Designing a minibinder for a cyanobacterial DUF4351 protein

How does a small protein grip a surface that is partly oily and partly charged? The target, a DUF4351 domain-containing protein from Cyanophyceae (the sequence may be one domain of it), poses that problem at a helical site. Phenylalanines and leucines lie there alongside glycines, which leave the backbone exposed, and among glutamates, a lysine and several amide side chains. A binder has to fit this uneven surface while paying for any polar group it takes away from water.

The target sequence: MQESVIYQDIFQKGERIGEQKGEQRGEIKFCLFLLSQRFGEIDSLIIERVKGLPVEQLENLGAALFNISEVADLVTWLNQQDHQN

The starting minibinder, 89 residues long: SLPEGDEEGLRILLEIYGQGQARGLSPEVAAELVVKELQEKLSKEQRAAVREALKPIVENYRKHDPGESPDADAIFRFLDSIVKLLEAD

This is the structural model for those sequences.
């Protein structure tokens, strides 16, 4: 009983981690799509920084992109996220 | 800059798109879920603001990038579906 619960907990955590990674992957694709449509070709270093963001920060980025006017503002936004973590 | 409330709508779009990708939902089904959530949380005016924010993005893709990337095409279909559903709103 107790061992079965422990194994189920480990399995459920692995399932949850997989869903979070899938969600992150999708949100990365979405953010990169928005960036390309707004700014055209984006520096690969900026792209790699976006790919490294956790889900929560990707969602904040997506919401902020419509108020970010220039690539420099995007870089400023990304730098602020580094300090908060 | 966009009218008030469009940031919340855009966050909802991103959250549902990511969840849909994790679960293998089609872009069109994910779009239906977005519109349902927007109707529950946003006013008609705020939903119109979301629609107007998305239209230039959809039109730019259609004009310059159609069929270039399967991932981009899926996101385009997602956004285009949302715009169409919100126009019926």

All structures and outcomes here are computed rather than measured, and each change in binding reflects how a predicted interface is judged. Every design makes one replacement in the binder and is compared with the working design, the best one up to that point.

1. Does Tyr17Gln raise binding? Prediction: It doesn't; it lowers it sharply. In the starting design, Tyr17 on the binder's first helix lies against the target's Gly26 and Phe30. With glutamine there, the binder cannot be placed reliably on the target, so its new contacts are unknown. A flat ring can cover the backbone exposed at a glycine while also meeting a phenylalanine, and a flexible, polar amide is probably a poor substitute. The starting sequence remains the working design.

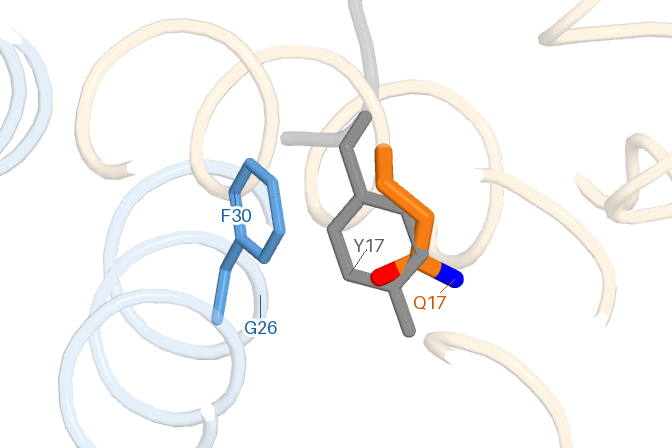
Tyr17Gln is laid onto the earlier pose near target Gly26 and Phe30, with the old side chain gray, the new one orange and target residues blue. Only one of the repeated predictions is pictured each time, with dashes for its possible hydrogen bonds; the discussion ignores those that don't recur across predictions.

2. True or false: would the Tyr17Val design outperform the working design in binding the target? Prediction: False, it would fall far short. This replacement also removes the ring that covers target Gly26 and Phe30, and again no trustworthy arrangement of the complex emerges. Valine is hydrophobic but short and branched, which suggests that oiliness alone is not enough here and that reach and flatness matter. Tyr17 stays.

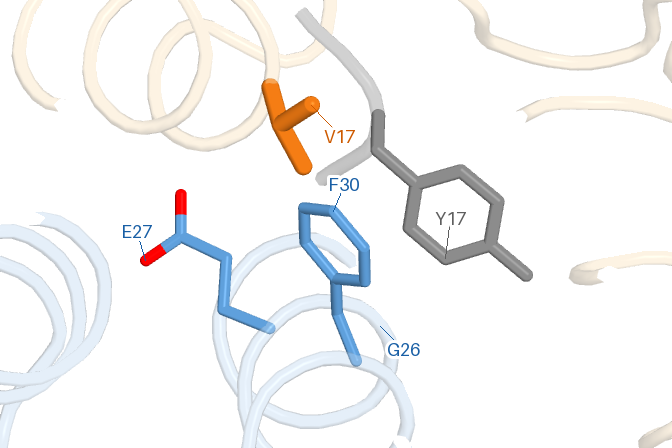
Tyr17Val is laid onto the earlier pose beside target Gly26, Glu27 and Phe30.

3. Which better describes the Leu14Lys design: a stronger binder than the working design, or a weaker one? Prediction: A much weaker one. Leu14, on the binder's first helix, nestles among target Glu27, Phe30, Cys31 and Glu59. Lysine could in principle pair with either glutamate, yet the binder's position becomes uncertain. The likely reason is that this spot calls for nonpolar packing, and burying a charge costs more than the nearby acids repay.

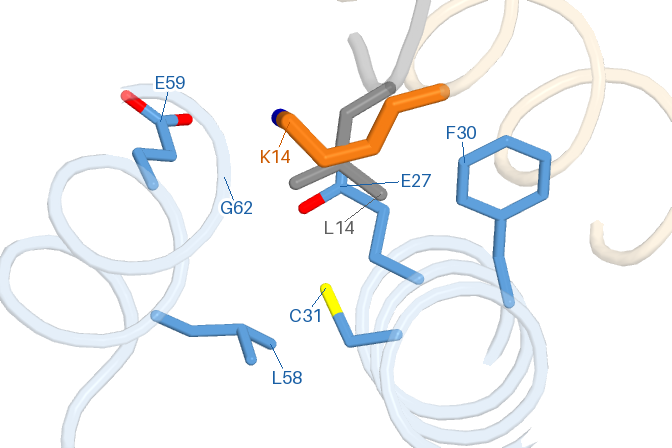
Leu14Lys is shown among target Glu27, Phe30, Cys31, Leu58, Glu59 and Gly62.

4. Might the Ile75Phe design be expected to bind the target more poorly? Prediction: Yes, far poorer binding is expected. Ile75, on the binder's fourth helix, fits against target Lys29, Phe30 and Phe33. Phenylalanine keeps the position hydrophobic, but no dependable model of the complex results. Its larger, rigid ring may not fit the space that isoleucine fills beside the two target rings.

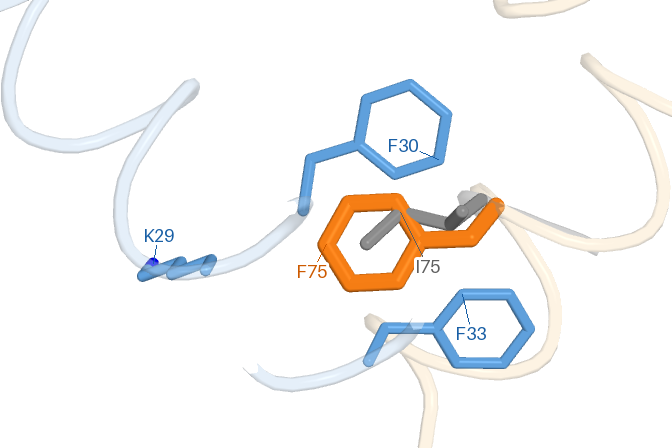
Ile75Phe is shown with target Lys29, Phe30 and Phe33.

5. Does Ala72Val strengthen binding? Prediction: It doesn't; it weakens it. Ala72, on the binder's fourth helix, touches target Phe33, and valine does too. Elsewhere, though, two hydrogen bonds to target Gln37 disappear: a backbone bond involving binder Tyr61 and a bond from binder Asp65 in a loop. The extra bulk may nudge this part of the binder out of position. Alanine is retained.

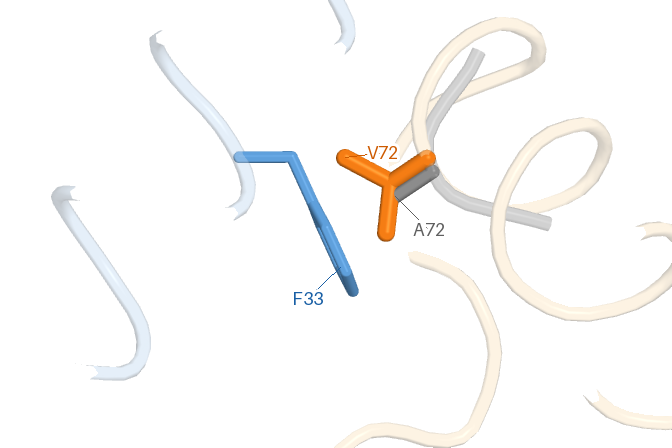
Ala72Val is shown beside target Phe33, with the old binder laid onto the new pose.

6. True or false: would the Leu2Arg design bind better than the working design? Prediction: False, the two would roughly tie. Leu2, in the loop at the binder's beginning, only grazes target Phe66 and Asn67, and arginine finds no lasting partner. Little contact is given up and none is gained, which fits the level result. Leucine stays.

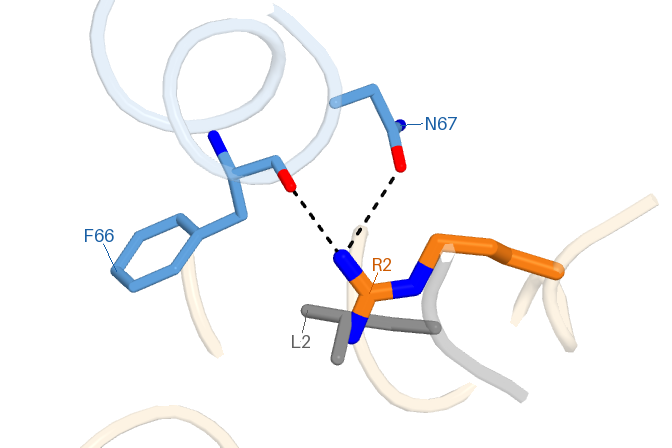
Leu2Arg is shown near target Phe66 and Asn67, with the old binder laid onto the new pose.

7. Is the Tyr17His design a stronger binder than the working design, or a weaker one? Prediction: A weaker one. Histidine keeps tyrosine's contacts with target Gly26 and Phe30 and adds a hydrogen bond to the Gly26 backbone. The setback is milder than with glutamine or valine, consistent with a preference for a flat ring. Histidine's ring is smaller and more polar than tyrosine's, however, and the new bond apparently does not make up the difference.

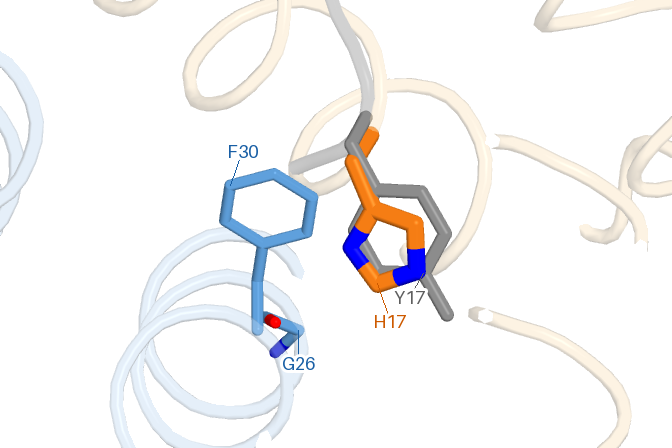
Tyr17His is shown with target Gly26 and Phe30.

8. Might Leu13Trp make for poorer binding? Prediction: Yes, much poorer binding is expected. Leu13, on the binder's first helix, rests on target Phe30, as does the tryptophan. New contacts even appear, from binder Leu10 to target Leu34 and Gly62 and from binder Gln19 to target Glu23. These contacts do not explain the drop, although the bulky indole may strain the fit around Phe30.

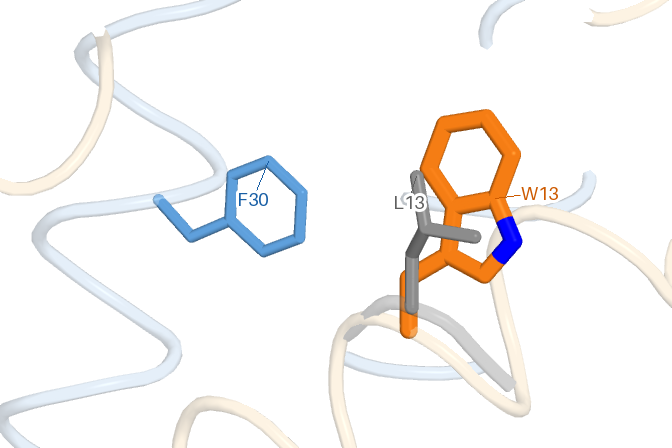
Leu13Trp is shown against target Phe30.

9. Does Leu2Val raise binding? Prediction: It doesn't; binding is essentially flat. Where leucine brushes target Phe66 and Asn67, the shorter valine brushes only Asn67. Together with the arginine result, this suggests that the binder's opening loop contributes little at this stage. The working design is still the starting sequence.

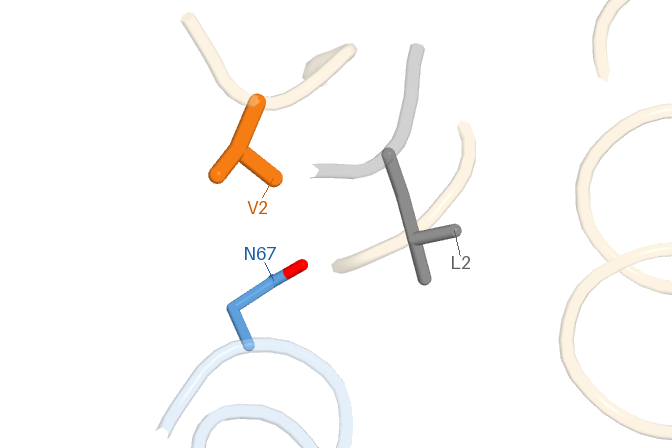
Leu2Val is shown near target Asn67, with the old binder laid onto the new pose.

10. True or false: would the Leu14Glu design outperform the working design? Prediction: False, it would bind far more weakly. Leucine's contacts with target Glu27, Phe30, Cys31 and Glu59 give way to a complex too uncertain to interpret. Glutamate would bring a negative charge close to two others. Since lysine also fares badly, the simplest inference is that binder position 14 needs a nonpolar side chain and tolerates neither charge.

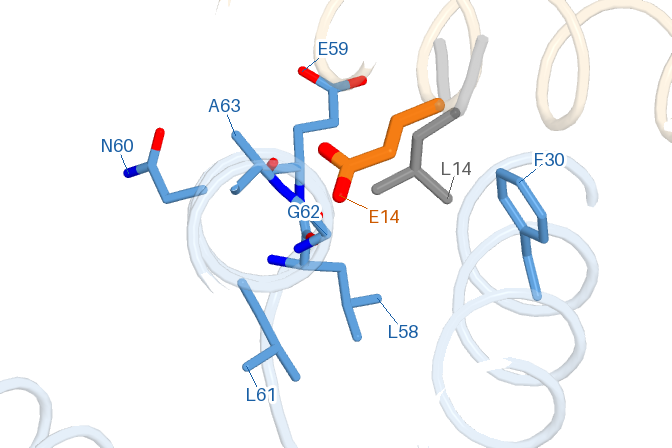
Leu14Glu is laid onto the earlier pose beside target Phe30 and the stretch from Leu58 to Ala63.

11. Which better describes the Leu10Met design: a stronger binder or a weaker one? Prediction: A stronger binder than the working design. Leu10, on the binder's first helix, contacts target Ala63 and Phe66, whereas methionine contacts Phe30 and Phe66. Its longer, unbranched side chain bends easily and its sulfur suits aromatic neighbors, which may help it settle between the two rings. Met10 is carried forward in the new working design.

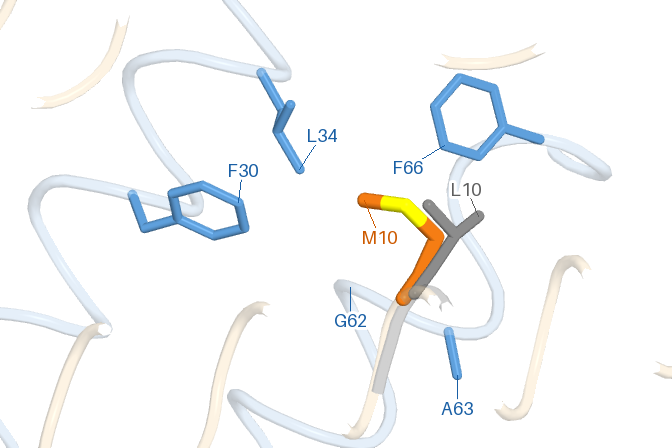
Leu10Met is shown with target Phe30, Leu34, Gly62, Ala63 and Phe66.

12. Might the Ile75Tyr design be expected to bind more poorly? Prediction: Yes, and by a wide margin. Tyrosine meets the same target residues as isoleucine, Lys29, Phe30 and Phe33. However, binder Asp71 loses both its packing and its salt bridge with target Lys29, and binder Met10 loses touch with Phe30. As with phenylalanine, an aromatic ring seems too large for this position and probably disturbs the fit around it. Ile75 stays.

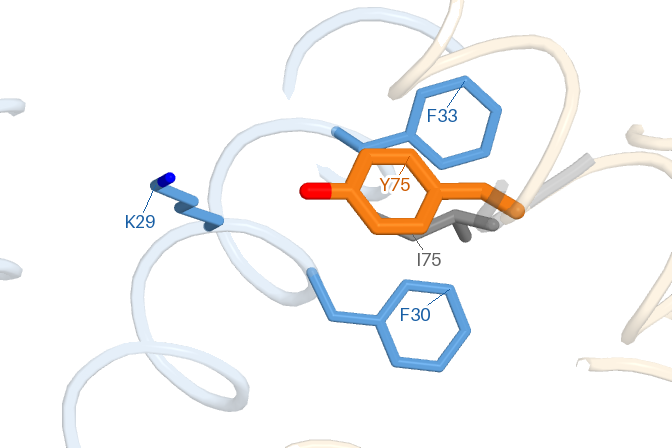
Ile75Tyr is shown with target Lys29, Phe30 and Phe33.

13. Does Ala53Phe improve binding? Prediction: It doesn't; binding is about the same. In the working design, Ala53 on the third helix makes only glancing contact with target Phe66. Phenylalanine reaches target Arg38, Leu65 and Phe66, while binder Asp6 gains contact with Phe66 and binder Ile57 with Arg38. Against that, binder Met10 parts from target Phe30. The gains and the loss may cancel, and the replacement is not kept.

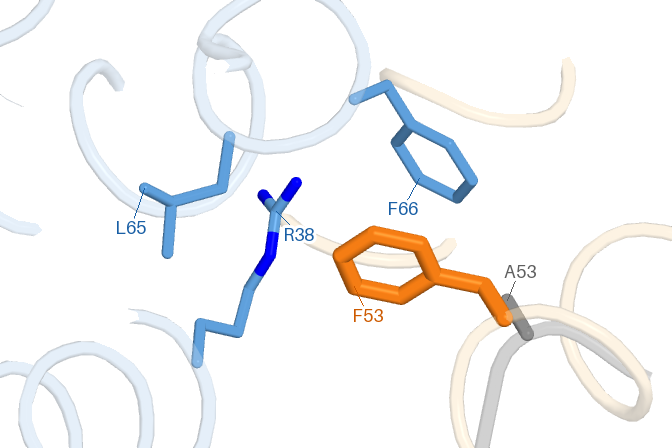
Ala53Phe is shown with target Arg38, Leu65 and Phe66.

14. True or false: would the Asp6Leu design outperform the working design in binding the target? Prediction: True, it would. Asp6, early in the binder's first helix, has no consistent contact with the target, while leucine lies against target Phe66. Binder Arg11 also gains packing against target Asn60. The design improves even though binder Glu7 loses its hydrogen bond to target Asn67 and binder Met10 leaves target Phe30, so covering Phe66 with a nonpolar side chain appears worth the trade. Leu6 joins Met10 in the working design.

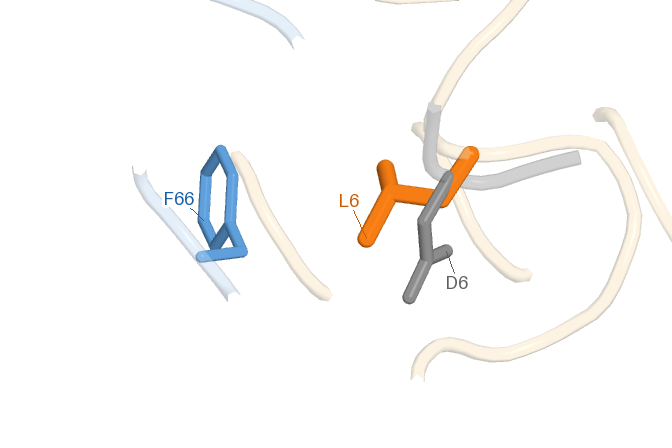
Asp6Leu is shown beside target Phe66.

15. Is the Glu7Leu design a stronger binder than the working design, or a weaker one? Prediction: A weaker one. Glu7, on the binder's first helix, now rests against target Ala63, and leucine does likewise. Binder Gln19 gains contact with target Glu23, but binder Leu6 comes away from target Phe66, and binder Leu2, which by now sits against target Phe66 and Asn67, loses both. The replacement may shift the beginning of the helix off that patch. Glu7 is retained.

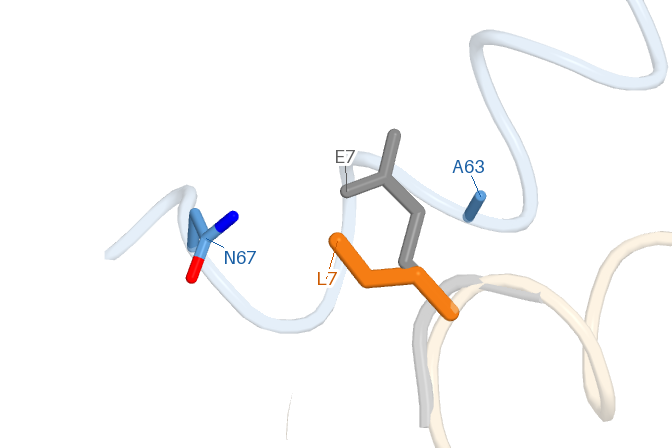
Glu7Leu is shown with target Ala63 and Asn67.

16. Might the Glu15Arg design be expected to bind the target more poorly? Prediction: No; it should bind better. Glu15, on the binder's first helix, holds a negative charge close to target Glu59. Arginine only skims target Glu23, Glu27 and Glu59, so the benefit probably comes from exchanging repulsion for loose attraction, with no fixed salt bridge. Nearby, binder Arg11 shifts its packing from target Asn60 to Glu59, and binder Leu14 and Gln19 gain contact with target Glu27 and Glu23, respectively. Arg15 enters the working design.

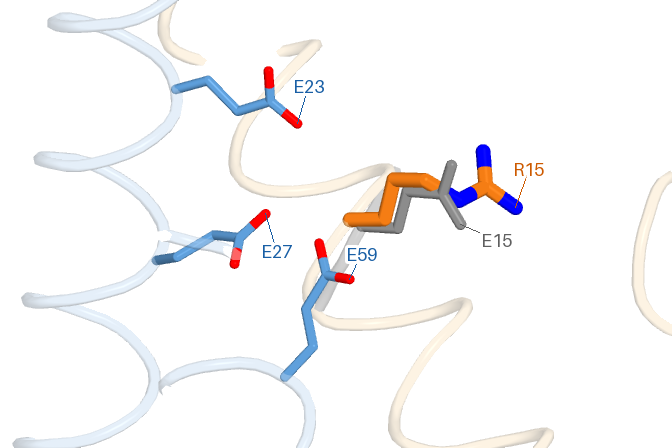
Glu15Arg is shown with target Glu23, Glu27 and Glu59.

17. Does Arg11Asn raise binding? Prediction: It doesn't; it lowers it. Arg11, on the binder's first helix, lies along target Glu59 and Ala63 and hydrogen bonds to target Asn60. Asparagine keeps only the Glu59 contact, and the backbone hydrogen bond between binder Tyr61 and target Gln37 also goes. The short, neutral amide presumably lacks the reach and positive charge that suit this acidic area. Arg11 stays.

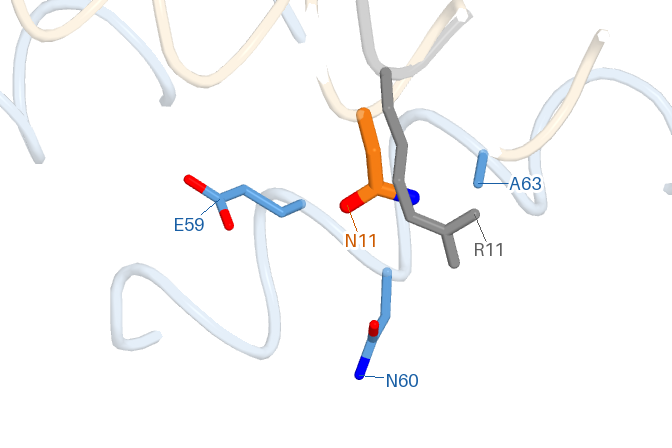
Arg11Asn is shown with target Glu59, Asn60 and Ala63.

18. True or false: would the Asn60Ser design bind better than the working design? Prediction: False, the two would be about level. The binder's own Asn60, on its third helix, hydrogen bonds to target Gln37, which the shorter serine scarcely reaches. That bond seems dispensable, perhaps because binder Tyr61 and Asp65 still engage Gln37. The replacement is not carried forward.

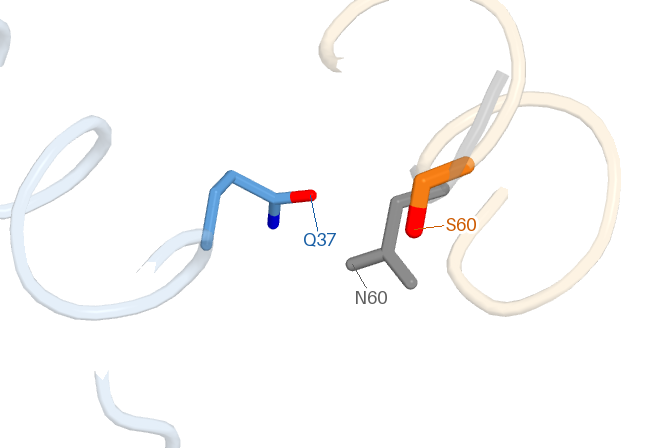
Asn60Ser in the binder is shown beside target Gln37.

Which design comes out best overall? It is Asp6Leu/Leu10Met/Glu15Arg, which is predicted to bind far better than the starting design and has a confidently modelled interface.

Its sequence: SLPEGLEEGMRILLRIYGQGQARGLSPEVAAELVVKELQEKLSKEQRAAVREALKPIVENYRKHDPGESPDADAIFRFLDSIVKLLEAD

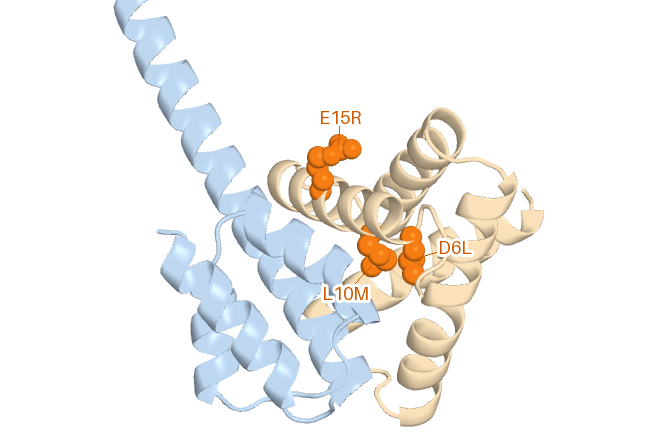
The final complex is shown with the target pale blue, the binder pale orange and the side chains of Asp6Leu/Leu10Met/Glu15Arg as orange spheres.

What does this target want from a binder? The predictions favor closely fitted hydrophobic cover for target Phe30, Phe33 and Phe66. On the binder's first helix, that means leucines at 13 and 14 against Phe30, a tyrosine ring at 17 across target Gly26 and Phe30, and leucine at 6 with methionine at 10 against Phe66. On the fourth helix, it means a small alanine at 72 against Phe33 and an aliphatic isoleucine at 75 against both Phe30 and Phe33. Binder Ile57, Tyr61, Phe78 and Leu79 add to this surface, though no replacement tests them.

Around that core, the predictions favor arginines at binder positions 11 and 15, near target Glu59, and glutamate over leucine at 7. The salt bridge from binder Asp71 to target Lys29 and the hydrogen bonds from binder Tyr61 and Asp65 to target Gln37 look worth preserving, since their loss accompanies weaker predicted binding. Binder positions 2, 53 and 60 tolerate the replacements tried. The predictions argue against a charge at 14, a smaller or non-aromatic side chain at 17, an acid at 15, and extra bulk at 13, 72 or 75.